The target is a DNA-binding transcriptional regulator of the MarR family from an unclassified Variovorax.

Target sequence: MTRNATEPSPVAAPETDFFDSPIFKLMVASSLLARPFNESIGPERDLTLPEWRAMVALHARGGLSNIEVSELTGLDAMTVSRALDRLRRNDRVGRSRDEQDGRRQINSLTASGRNTYRAVVKLARQRQDAMTSELSQSDVRGLERTLDTIILHLKGEA

Starting binder: RELSERERLERALRDAFDAYERALDRYDRNRDGDGDVRRDDYAAVAAAQDYYEFLQFLYTLFFGR

Every structure and outcome here is computed: the comparisons rest on how a structure prediction model rates each interface, and no experiment has confirmed them.

The first mutant carries R39Y, A47D and Q49F, all in the binder's second helix, and comes out ahead of the starting design in the prediction. Q49 lies against the target's P50; F49 keeps that contact and adds T79. Y39 now rests on the target's P43, where R39 has no steady partner, while D47 touches nothing steadily, as A47 did before it. A likely contribution comes from swapping polar glutamine for a nonpolar ring beside a proline, though the three substitutions are not separated. All three carry forward into the new parent sequence.

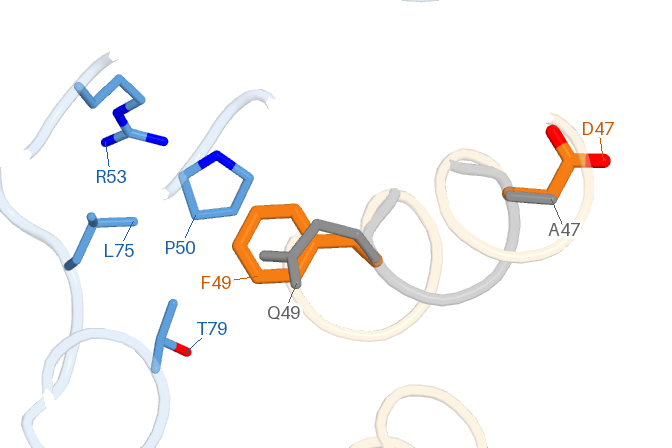
Q49F and A47D on the binder, with old side chains in gray, new ones in orange and the target's P50, R53, L75 and T79 in blue. Here and below, any dashes link polar atoms that lie close in one sampled model; the text goes by what most predictions agree on, which may be fewer bonds.

The second mutant combines F17S and Y20F in the first helix with Y42F in the second. It comes out behind the parent sequence in the prediction, so the parent stays. F17 packs against the target's M78 and T79, and the small, polar S17 makes only faint contact there. F42 still covers N38, G42, P43 and L47 but, having no hydroxyl, loses the hydrogen bond to the backbone of L47. Position 20 makes only slight contact either way. The loss of nonpolar surface at 17 may matter, but the trial cannot rank these changes.

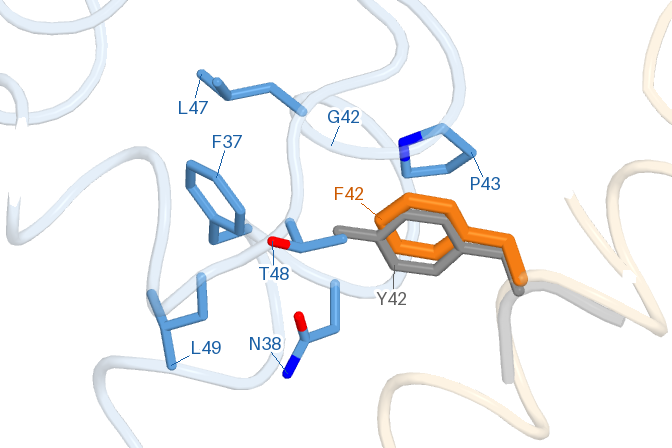
Y42F on the binder, beside the target's F37, N38, G42, P43, L47, T48 and L49.

Next come D25Q in the first helix and Y52D and F57M in the second. This mutant falls far behind in the prediction, and the parent sequence is kept. In the parent, D25 forms a salt bridge with the target's R82, Y52 hydrogen-bonds to and packs against D76, and F57 sits on I23 and M27. The mutant's predicted placement is too uncertain for its new contacts to be read. One plausible problem is charge: D52 would put a second negative group near the target's D76.

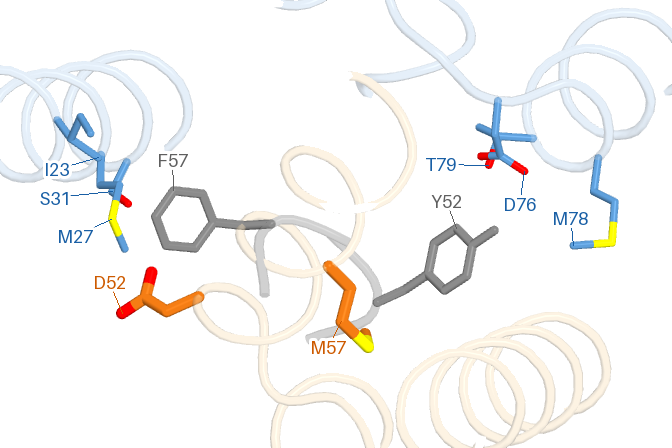
Y52D and F57M laid onto the earlier design's pose, with the target's I23, M27, S31, D76, M78 and T79.

The fourth mutant brings F17L and D28G in the first helix together with Q56E in the second. Again the prediction puts it far behind, and nothing is carried forward. The parent's F17 covers M78 and T79, D28 forms salt bridges with the target's R86 and R89, and Q56 hydrogen-bonds to D76. The model does not settle on a binding position for the mutant, so its replacement contacts are unknown. Glycine has no side chain to offer those arginines, which is a reasonable partial explanation, not an isolated cause.

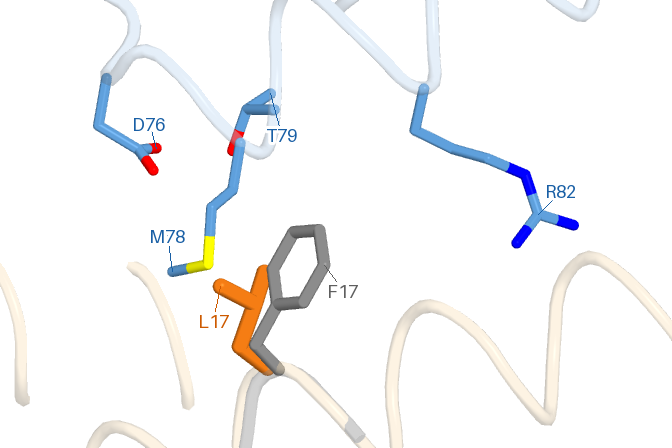
F17L laid onto the earlier design's pose, near the target's D76, M78, T79 and R82.

The fifth mutant pairs E21D in the first helix with G33A in the loop and A43Q in the second helix. It comes out ahead of its parent in the prediction. D21 keeps the salt bridge to the target's R82 that E21 makes, and A33, like G33, has no steady contact. Q43 adds a hydrogen bond to the backbone of the target's N38, which alanine's side chain cannot make. Nearby, R38 gains a salt bridge with D46, and Y39 a hydrogen bond to the backbone of E39. The new polar contacts may help, but no single substitution earns the credit. D21, A33 and Q43 join the parent sequence.

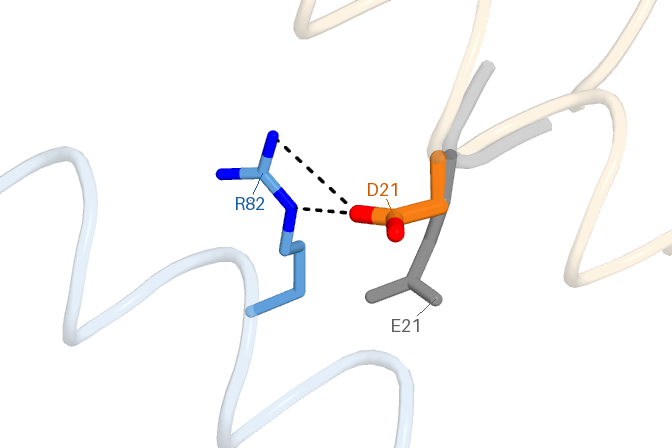
E21D on the binder, facing the target's R82.

D34P and G35P, around the start of the second helix, are now tested with Q43M. The prediction places this mutant about level with the parent sequence, which is retained. Neither position 34 nor 35 has a steady target contact before or after. M43 loses the hydrogen bond to the backbone of N38 and only grazes that residue. Q43's bond therefore seems dispensable in this combination, although an effect of the prolines could be masking its loss.

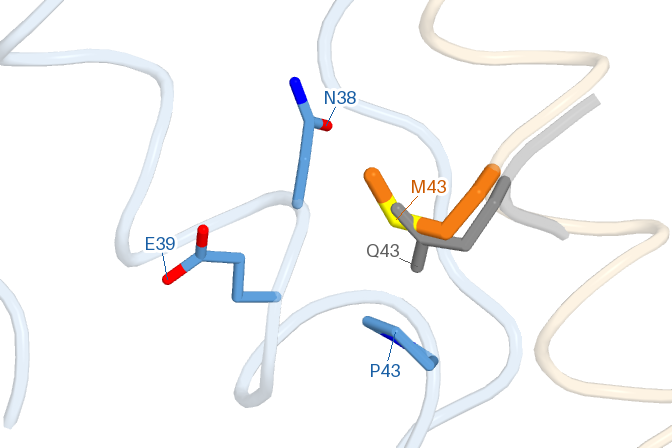
Q43M on the binder, with the target's N38, E39 and P43.

The seventh mutant contains L13M and A19E in the first helix and V37I in the second. It too comes out roughly even in the prediction, leaving the parent in place. Positions 13 and 19 stay free of steady target contact. I37, slightly larger than V37, reaches the target's P43 and E44, but elsewhere R38 loses its salt bridge with D46 and Y39 its hydrogen bond to the backbone of E39. Those gains and losses may offset one another.

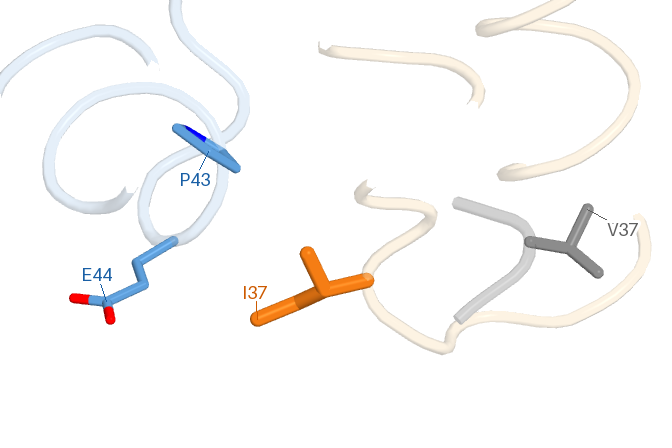
V37I, with the old binder laid onto the new pose, beside the target's P43 and E44.

D25K in the first helix is then joined by R38I and Y42D in the second. This mutant lands far behind in the prediction, and the parent sequence stands. D25 and R38 each give up a salt bridge, with the target's R82 and D46 respectively, and their replacements find no steady partner. D42 keeps P43 but loses Y42's wider contact with N38, G42, L47 and T48, along with the hydrogen bond to L47's backbone. Putting positive lysine near positive R82 is an unfavorable charge change, though the other losses are also substantial.

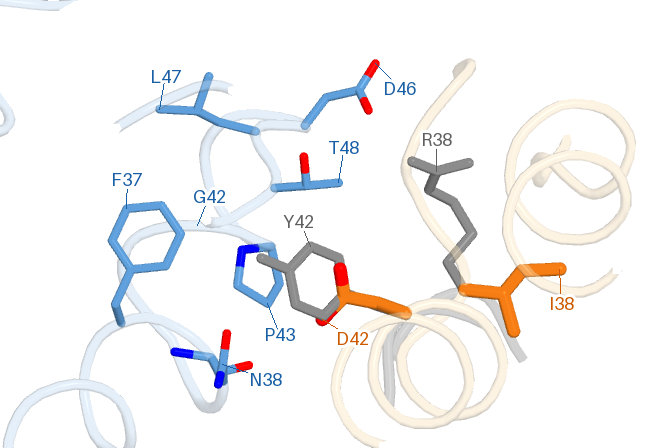
Y42D and R38I on the binder, with the target's F37, N38, G42, P43, D46, L47 and T48.

The ninth mutant has F17N in the first helix and Y39R and Q56H in the second. It comes out behind in the prediction, so none of these changes is kept. N17 trades packing against the target's M78 and T79 for a hydrogen bond to R82. R39 retains the hydrogen bond to E39's backbone and the contact with P43, while H56 packs against D76 without Q56's hydrogen bond. Losing a nonpolar ring at 17 is a plausible cost, but D25 also loses its salt bridge with R82.

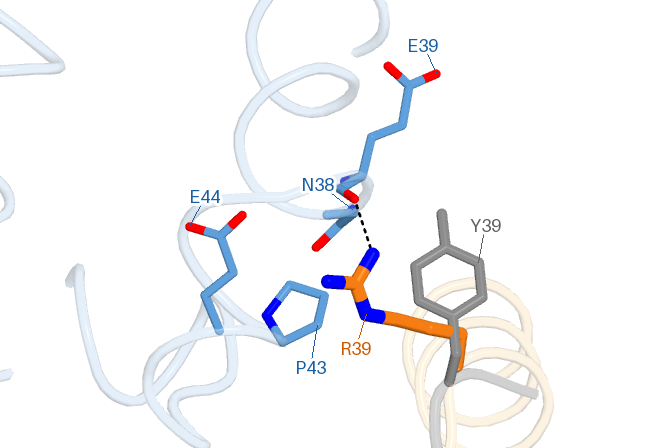
Y39R on the binder, near the target's N38, E39, P43 and E44.

L24F in the first helix now appears with F49Y and F57H in the second. The prediction sets this mutant far behind the parent sequence, which remains unchanged. L24 lies across the target's R82 and R86, F49 covers P50 and T79, and F57 meets I23 and M27. No dependable arrangement emerges for the replacements, so the contacts cannot show which one does the damage. The more polar histidine may suit the nonpolar I23 and M27 less well than phenylalanine.

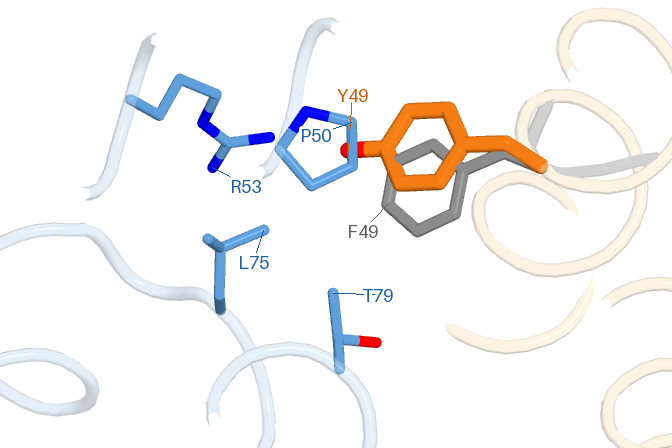
F49Y laid onto the earlier design's pose, with the target's P50, R53, L75 and T79.

The eleventh mutant joins R31K in the loop to Y42L and F49W in the second helix. It ends up far behind in the prediction, and the parent is kept. K31 preserves the salt bridge with the target's D46. W49 holds on to P50 and T79 and adds L75, so a shortage of contact at 49 does not account for the result. L42, by contrast, keeps only P43 and loses the hydrogen bond to L47's backbone. Leucine lacks both tyrosine's ring and its hydroxyl, a likely but unproven part of the cost.

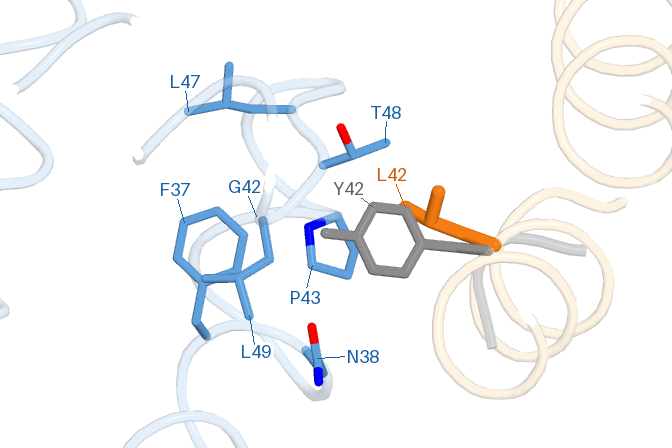
Y42L on the binder, beside the target's F37, N38, G42, P43, L47, T48 and L49.

Three second-helix substitutions follow: Y52F, F54Y and F57K. Together they come out far behind in the prediction, and the parent sequence holds. Y52 normally hydrogen-bonds to the target's D76, F54 lightly touches M27, and F57 packs on I23 and M27. The mutant's pose is not reliable enough to trace new contacts. A charged lysine is a poor match for the nonpolar I23 and M27, while F52 cannot supply tyrosine's hydroxyl; either could contribute.

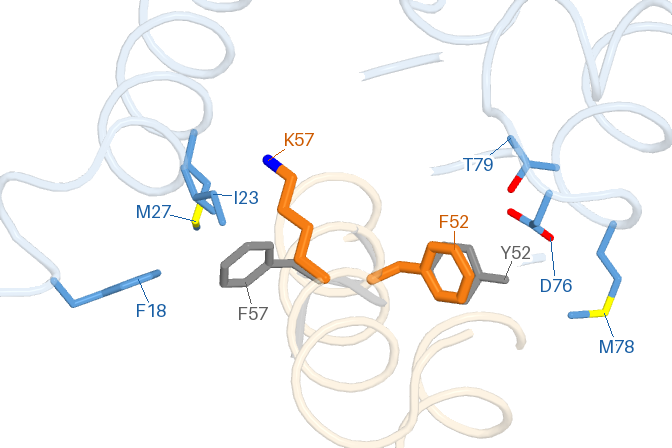
Y52F and F57K laid onto the earlier design's pose, with the target's F18, I23, M27, D76, M78 and T79.

The thirteenth mutant returns position 21 to glutamate through D21E and adds V45D and Q56M in the second helix. It comes out behind in the prediction and is not adopted. E21 still pairs with the target's R82 and packs on it as well, while D45 touches T48 as faintly as V45 does. M56, however, has no steady contact where Q56 hydrogen-bonds to D76. Methionine's nonpolar side chain is less suited to that acidic neighbor, a possible reason for the setback.

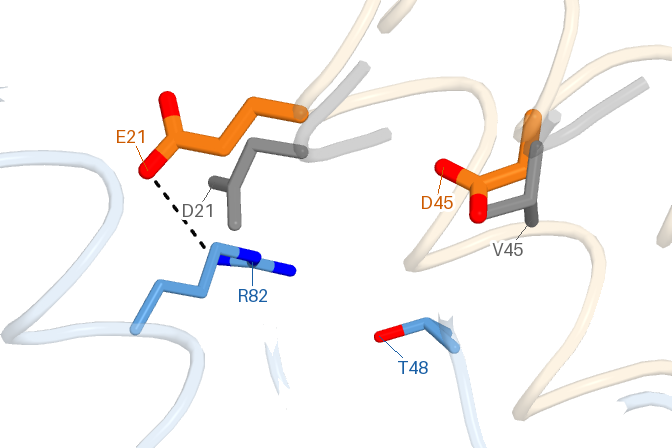
D21E and V45D on the binder, with the target's R82 and T48.

F49L and F57V in the second helix are tried with R65N at the chain's end. This mutant comes out behind in the prediction, leaving the parent as it was. L49 keeps P50 but loses T79; V57 barely meets M27 and no longer covers I23; N65 has only a weak brush with A158 where R65 packs on E157. All three replacements are smaller, so reduced coverage is a sensible inference, without showing which position matters most.

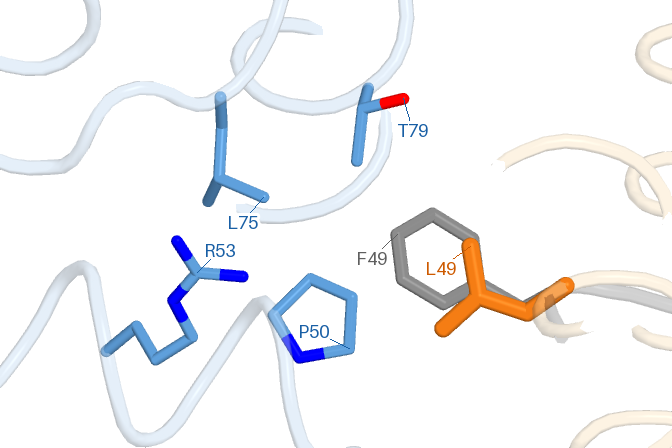
F49L on the binder, near the target's P50, R53, L75 and T79.

The next mutant combines Y20W in the first helix with Q43R and A46E in the second. It comes out far behind in the prediction, and the parent sequence is retained. W20 gains contact with the target's T79 and R82, while E46 keeps N38, adds T48 and hydrogen-bonds to L49's backbone. R43 loses Q43's bond to the backbone of N38, and R38 loses its salt bridge with D46. These contacts do not adequately explain so large a drop: added contact here accompanies a poorer result.

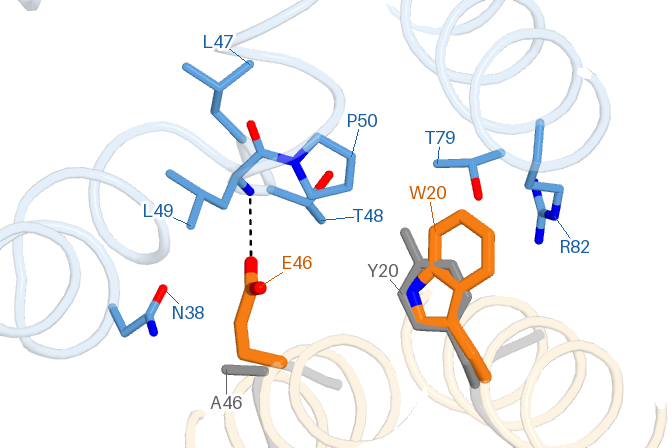
A46E and Y20W on the binder, with the target's N38, L47, T48, L49, P50, T79 and R82.

The sixteenth mutant contains L24D and Y27W in the first helix and E53D in the second. In the prediction it too comes out far behind, so the parent survives. D24 gains salt bridges with the target's R82, R86 and R89. W27 still packs on R86 and adds D46 and T48, but loses Y27's hydrogen bond to D46. D53 no longer reaches R53, with which E53 forms a salt bridge; its shorter side chain may explain that particular loss. The new charge pairs at 24 evidently do not rescue the combination.

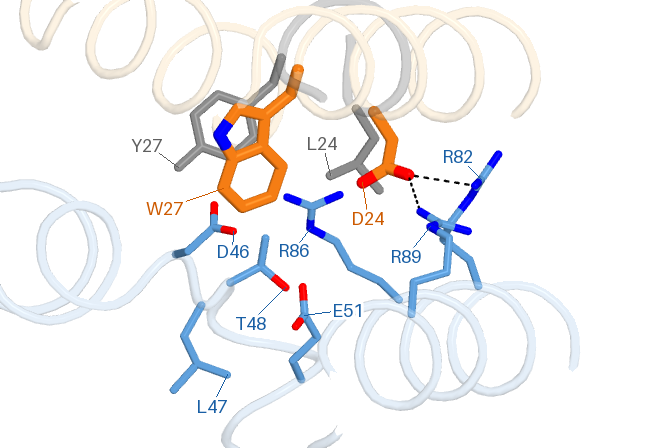
Y27W and L24D on the binder, beside the target's D46, L47, T48, E51, R82, R86 and R89.

The best design overall is therefore the fifth mutant, which differs from the starting binder by E21D, G33A, R39Y, A43Q, A47D and Q49F. It comes out ahead of the start in the prediction, with a confidently modelled interface.

Final binder: RELSERERLERALRDAFDAYDRALDRYDRNRDADGDVRYDDYQAVADAFDYYEFLQFLYTLFFGR

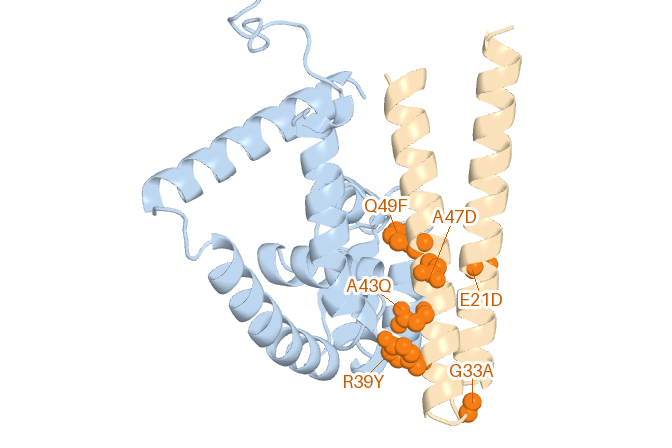
The whole final complex, with the target in pale blue, the binder in pale orange and the side chains that differ from the start as orange spheres.

What the predictions favor is a binder that matches two kinds of surface. On the first helix, acids at 21, 25 and 28 face the target's arginines R82, R86 and R89. Either acid at 21 can pair with R82, and the mutants that remove the acid at 25 or 28 all fare far worse, though always alongside other changes. Nonpolar residues also belong on this helix: F17 against M78 and T79, and L24 across R82 and R86. Extra negative charge is no automatic gain, as the L24D combination shows.

On the second helix, the favored choices are tyrosine at 42, which joins broad packing to a hydrogen bond with L47's backbone, and phenylalanine at 49 and 57, against P50 and T79 and against I23 and M27. Y52 and Q56 suit the acidic D76, and E53 suits R53. Q43 is more negotiable, since its loss appears in a combination that comes out level.

The patterns to avoid are polar or small replacements at 17, charged or shortened ones at 57, and anything at 42 that gives up the hydroxyl or the ring. Larger side chains deserve caution too: the combinations with tryptophan at 20, 27 or 49 gain contacts yet come out far behind. Because substitutions were tested in groups, these remain leanings rather than proven rules for single positions.